# Designing a minibinder against an archease domain

How does a small protein hold on to a site where an exposed strand offers backbone hydrogen bonds, hydrophobic side chains need covering, and charged groups lie in between? That is the problem posed by this archease domain-containing protein from an Acidobacteriota bacterium. All structures and outcomes described here come from computation and have not been checked by experiment.

The target sequence is: MYQFFDHTGEELFDSEAQALTDTLTDRTAVREVEQAAVSLQASSLEDLLVEWLNELVYRFEVHQWLTAGTALKIAGDTAGWRLDGTIAGERFDPARHPARVLVKSATYHGLSVTETPDGWRARIIFDI

The 63-residue starting binder is: MTYAEREARYDRLLRGSRLEIVVDPDRPGRVALHFPPDASPADLEEVQRLHVEIFAIRAAAAQ

The binder's first strand pairs with the target strand running from Ala122 to Phe126. Its first helix lies by the target's Leu102 and Lys104, and its second reaches a hydrophobic patch around Phe60 and Phe92.

## Around the paired strands

What happens with Glu7→Leu in the binder's first helix and Gly29→Pro in the loop between its strands? The variant is predicted to bind better, and both mutations are kept. Leu7 grazes the target's Leu102, whereas glutamate had no steady partner. Pro29 rests against the target's Ala19, which glycine only brushed. Added nonpolar contact or a stiffer loop could explain the gain.

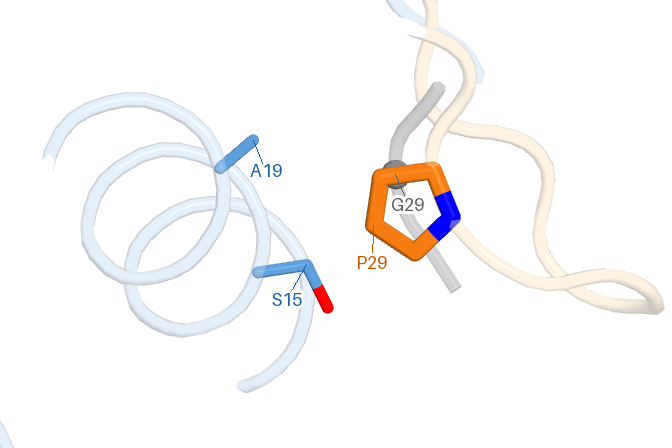
Gly29→Pro is shown near the target's Ser15 and Ala19, with the old side chain gray, the new one orange and target residues blue. Only one of the repeated predictions is pictured each time, with dashes for its possible hydrogen bonds; the discussion ignores those that don't recur across predictions.

Suppose we add Leu33→Phe in the second strand and His51→Arg in the second helix? This pair is superior by the score and joins the best design so far. Position 33 shifts its contact from the target's Ile128 to Val101. Arg51 does what histidine did, hydrogen-bonding to the backbone of the target's Arg100 and lying against Arg100 and Val101. The larger ring may fill its space better, but the two effects cannot be separated.

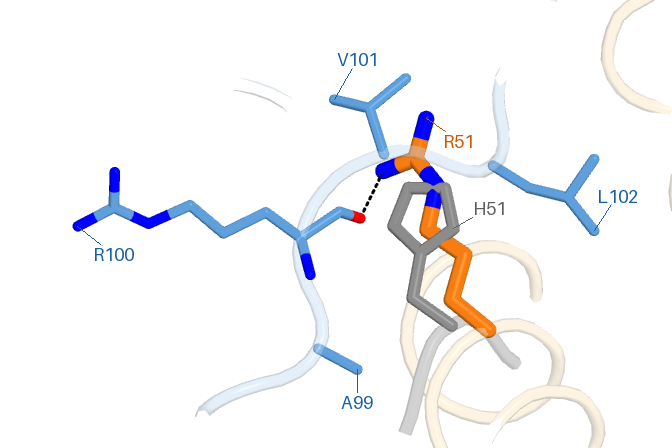
His51→Arg is shown with target residues Ala99, Arg100, Val101 and Leu102.

How about Leu14→Tyr in the first helix, with Asp24→Glu just past the first strand? The variant is predicted to bind worse and is dropped. Tyr14 makes fuller contact with the target's Ile128 than leucine did, and either acid at 24 forms a salt bridge to the target's Arg121. These contacts do not explain the decline.

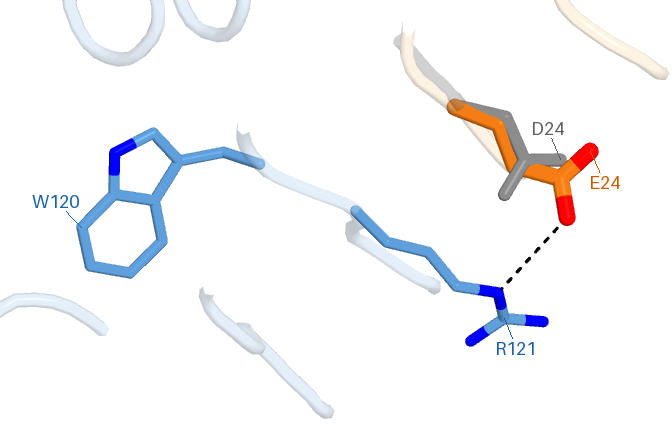
Asp24→Glu is shown beside the target's Trp120 and Arg121.

What do Glu20→Gln in the first strand and Phe55→Met in the second helix do? The score is essentially unchanged, so neither is adopted. Gln20 still lies against the target's Arg123 and Ile125 but loses the salt bridge to Arg123. Met55 covers the same target residues as phenylalanine: Phe60, Phe92, Ala99 and Leu102. A flexible hydrophobic chain apparently can stand in for the ring.

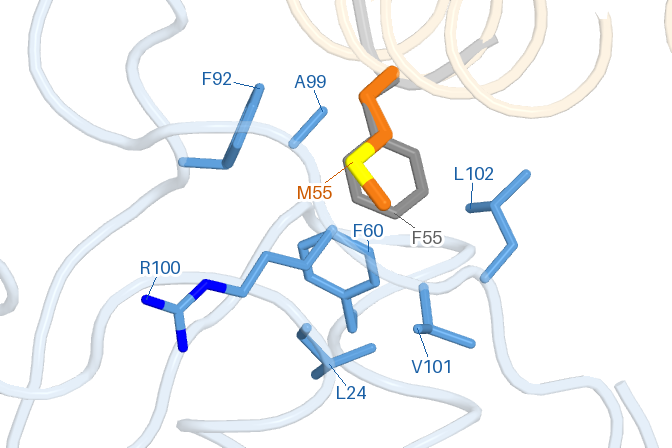
Phe55→Met is shown among target residues including Phe60, Phe92, Ala99 and Leu102.

Now what of Arg18→Trp and Leu19→His, neighbors on the first strand? Together they are inferior by the score and are set aside. Trp18 keeps contact with the target's Ile125 but gives up the salt bridge to Asp127. His19 retains leucine's contacts with the target's Thr23, Phe126 and Ile128 and adds a hydrogen bond to Thr23. That bond may not repay the cost of putting a polar ring in largely nonpolar surroundings.

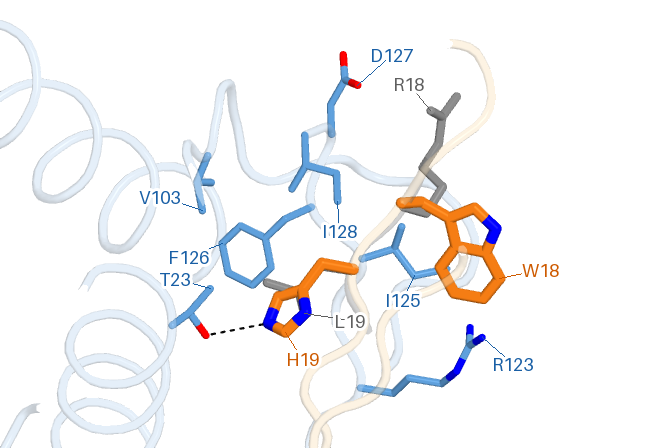
Arg18→Trp and Leu19→His are shown with target residues including Thr23, Ile125, Phe126, Asp127 and Ile128.

And if we combine Asp11→Asn in the first helix with Arg18→Val and Asp24→Glu? This variant is predicted to bind better, and all three mutations carry forward. At 11, a hydrogen bond replaces the salt bridge to the target's Lys104. Val18 touches the target's Ile125 without reaching Asp127, and Glu24 keeps the bridge to Arg121. The binder's Ser17 gains a backbone hydrogen bond with the target's Ile128, though it also did so in the inferior Tyr14 variant. Valine's preference for strands may help, and the Asp127 bridge appears dispensable.

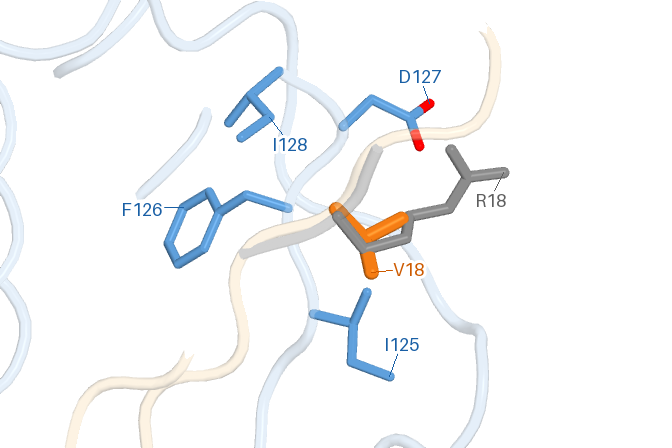
Arg18→Val is shown with the target's Ile125, Phe126, Asp127 and Ile128.

## The first helix and outlying positions

Where do Tyr10→Arg in the first helix and Val18→Thr in the first strand take us? Predicted binding stays about level, and neither is kept. Arg10 preserves tyrosine's contact and hydrogen bond with the target's Leu102, but loses Ile128 and brings a positive charge near Lys104, whose bond to the binder's Asn11 disappears. Thr18, branched like valine, still touches the target's Ile125.

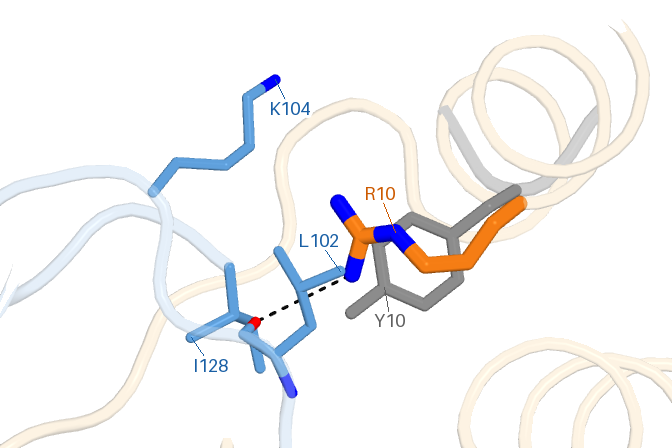
Tyr10→Arg is shown near the target's Leu102, Lys104 and Ile128.

What about Ala39→Ile in the loop before the second helix and Pro41→Glu in that helix? By the score the variant is superior, and it becomes the best design so far. Neither position touches the target steadily, before or after. Contacts therefore offer no explanation, although an effect on the binder's own fold is possible.

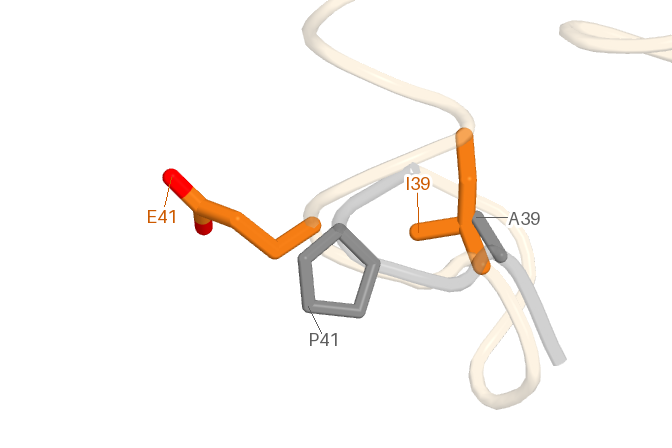
Ala39→Ile and Pro41→Glu are shown with no target residue close enough to draw.

Does it matter if we restore an acid with Asn11→Asp and make Arg30→Lys in the second strand? The score hardly moves, so both are left out. Asp11 regains the salt bridge to the target's Lys104. Arg30 sat near the like-charged Arg121 of the target, while Lys30 has no steady contact. Both changes look electrostatically helpful, but charges exposed to water often contribute little.

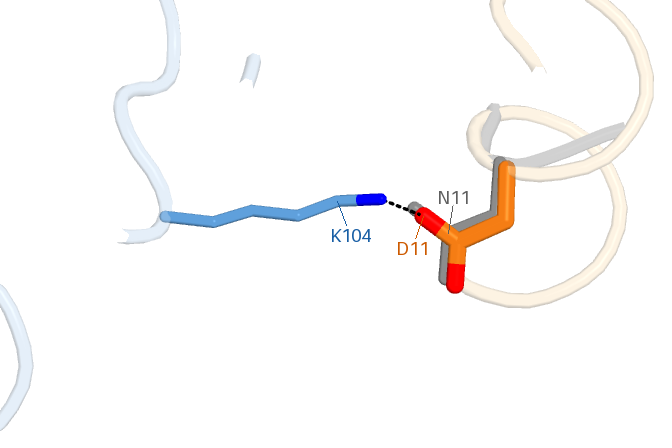
Asn11→Asp is shown beside the target's Lys104.

What follows from Tyr10→Leu and Phe55→Met, one in each helix? The variant is predicted to bind about as well and is not adopted. Leu10 only skims the target's Leu102, losing tyrosine's hydrogen bond to that backbone and its contact with Ile128. Met55 again covers the same four target residues as phenylalanine, supporting the idea that hydrophobic bulk matters more there than aromaticity.

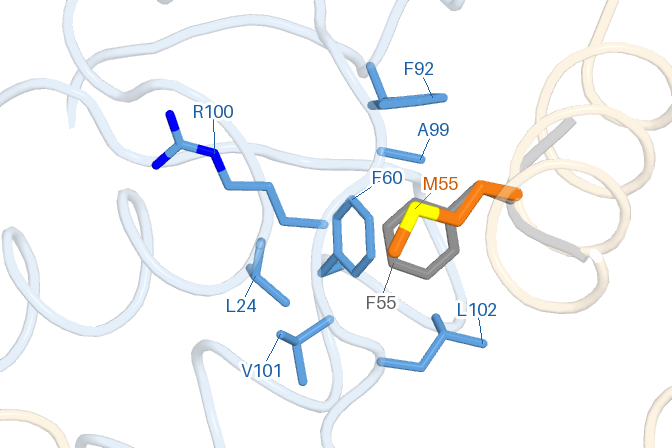
Phe55→Met is shown in the target patch that includes Phe60, Phe92, Ala99 and Leu102.

And Tyr10→Leu paired with Glu20→Ala in the first strand? This is a tie by the score, and the best design so far stands. Leu10 rests on the target's Leu102 without a hydrogen bond. Ala20 loses the salt bridge to the target's Arg123 and makes only slight contact with Ile124 and Ile125. With glutamine also tolerated, that bridge seems to add little.

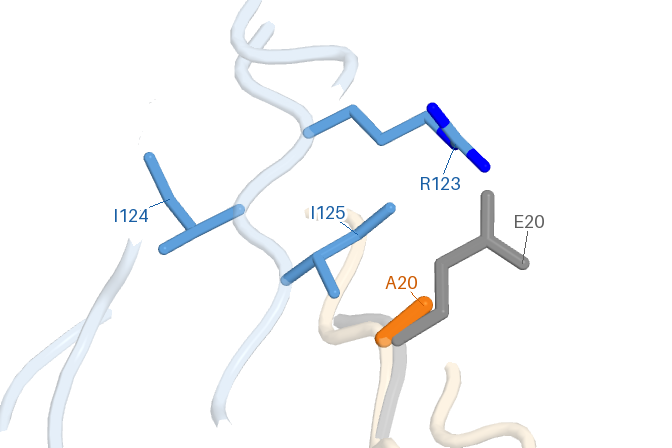
Glu20→Ala is shown with the target's Arg123, Ile124 and Ile125.

## The helices and the strands between them

What happens with Asn11→Arg in the first helix, plus Leu19→Ile and Arg30→Gly in the two strands? The variant is predicted to bind far worse and is discarded. Arg11 loses the hydrogen bond to the target's Lys104 and brings a like charge toward it. Ile19 keeps leucine's contacts and adds the target's Val101, while the binder's Phe33 loses Ile128. Gly30 has no steady target contact and may loosen its strand. Repulsion, altered packing and flexibility could each contribute.

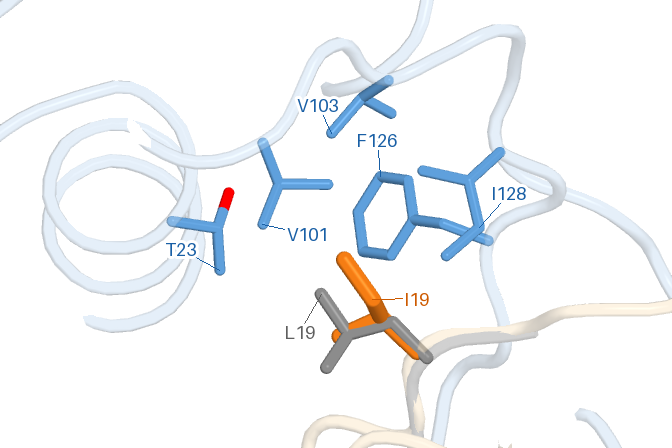
Leu19→Ile is shown with the target's Thr23, Val101, Val103, Phe126 and Ile128.

Consider Leu14→Ala in the first helix with Ala59→Thr and Ala62→Leu in the second: how do they fare? They are far inferior by the score, and none is kept. Ala14 loses a faint contact with the target's Ile128, while Leu62 gains fuller contact with Gln64. Ala59 nestled against the target's Phe92 and Pro94, but threonine retains only Phe92. Its branched side chain may suit neither this space nor the helix. The binder's Tyr10 and Gln48 also lose hydrogen bonds to the target backbone.

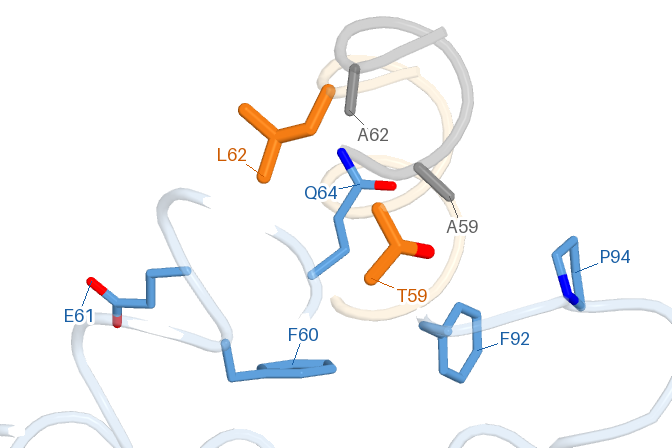
Ala59→Thr and Ala62→Leu are shown with the target's Phe60, Glu61, Gln64, Phe92 and Pro94.

What about Tyr10→Asn and Asn11→Glu, side by side in the first helix? Predicted binding is much worse, so both are dropped. Glu11 forms a salt bridge with the target's Lys104, but Asn10 loses all steady contact. The binder's Leu19 and Phe33 also come away from the target's Ile128. Since arginine and leucine at 10 both reached the target's Leu102, short, polar asparagine is a plausible cause, though glutamate may share responsibility.

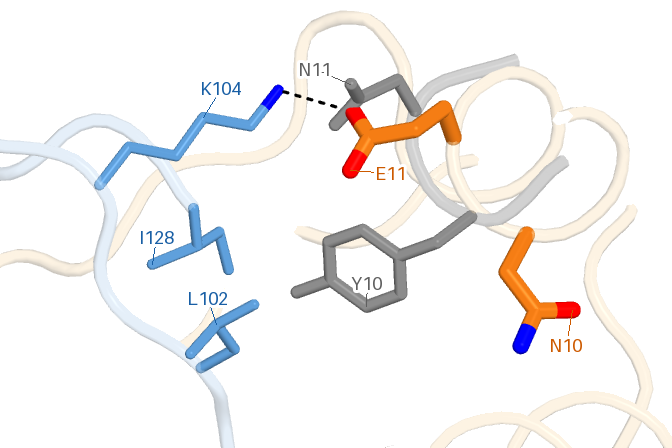
Tyr10→Asn and Asn11→Glu are shown near the target's Leu102, Lys104 and Ile128.

How do Arg30→Gln in the second strand and Ala59→Leu in the second helix compare? The variant is predicted to bind worse and is not retained. Gln30 removes the positive charge near the target's Arg121. Leu59 touches the target's Gln64 and Pro94 but loses Phe92. Both larger residues tried at 59 give up one of alanine's contacts, suggesting that a small side chain fits best.

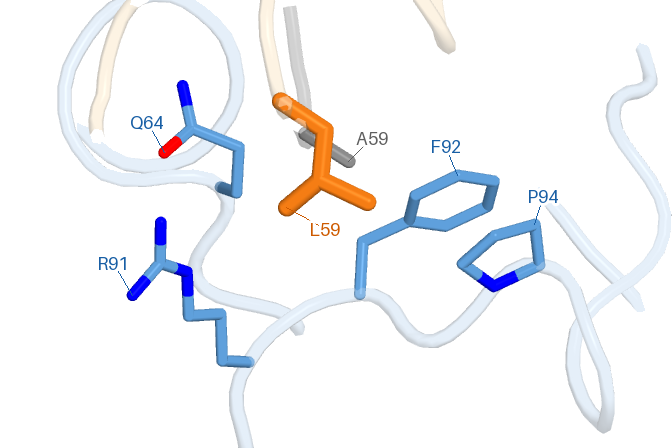
Ala59→Leu is shown with the target's Gln64, Arg91, Phe92 and Pro94.

What results from Glu24→Asp in the loop and Phe55→Asp in the second helix? The score marks this variant as far inferior, and it is discarded. Asp24, familiar from earlier designs, keeps the salt bridge to the target's Arg121. Asp55 touches only the target's Phe92, losing Phe60, Ala99 and Leu102. A short, charged side chain in this hydrophobic patch is the likelier cause.

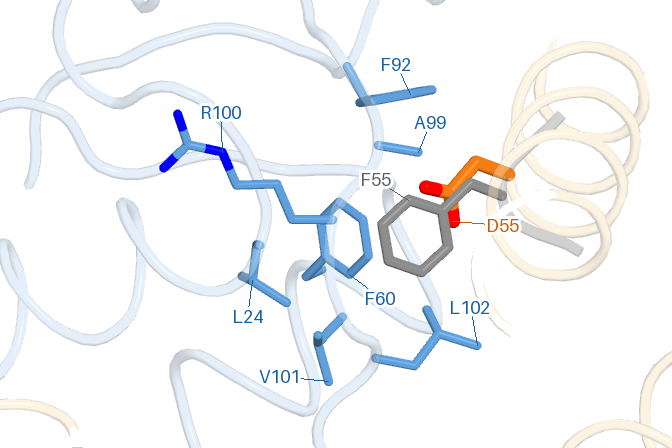
Phe55→Asp is shown among target residues including Phe60, Phe92, Ala99 and Leu102.

## What this target asks of a binder

The best design overall carries Glu7→Leu, Asp11→Asn, Arg18→Val, Asp24→Glu, Gly29→Pro, Leu33→Phe, Ala39→Ile, Pro41→Glu and His51→Arg. It is predicted to bind far better than the starting binder, with a confidently modelled interface.

Its sequence is: MTYAERLARYNRLLRGSVLEIVVEPDRPPRVAFHFPPDISEADLEEVQRLRVEIFAIRAAAAQ

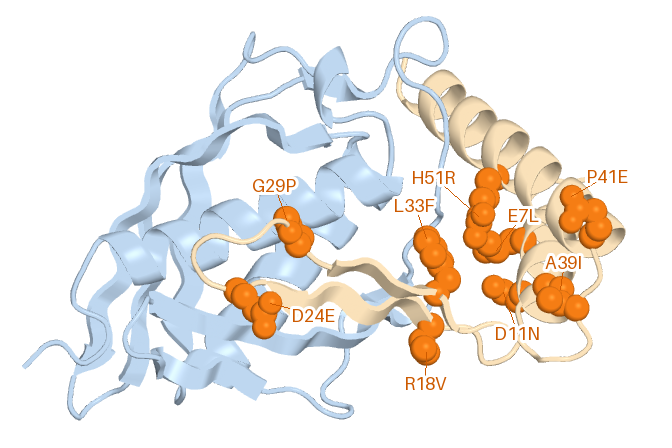
The final complex is shown with the target pale blue, the binder pale orange and the side chains that differ from the start as orange spheres.

The predictions favor a binder strand whose Leu19, Ile21 and Val23 pair with the backbone of the target's Phe126, Ile124 and Ala122, with their nonpolar side chains against the adjacent target helix. In the binder's second helix, they favor a large hydrophobic residue at 55, phenylalanine or methionine, and a small alanine at 59. Position 10 seems to need enough reach to touch the target's Leu102, and Asn or Asp at 11 suits its Lys104. The binder's Pro29, Phe33 and Arg51 come with improved variants, though none is tested alone.

Salt bridges to the target's Lys104, Arg123 and Asp127 appear optional. With the caution that every variant changes several residues, the predictions argue against an acid at binder position 55, larger side chains at 59, a short polar residue at 10, and histidine or isoleucine in place of Leu19.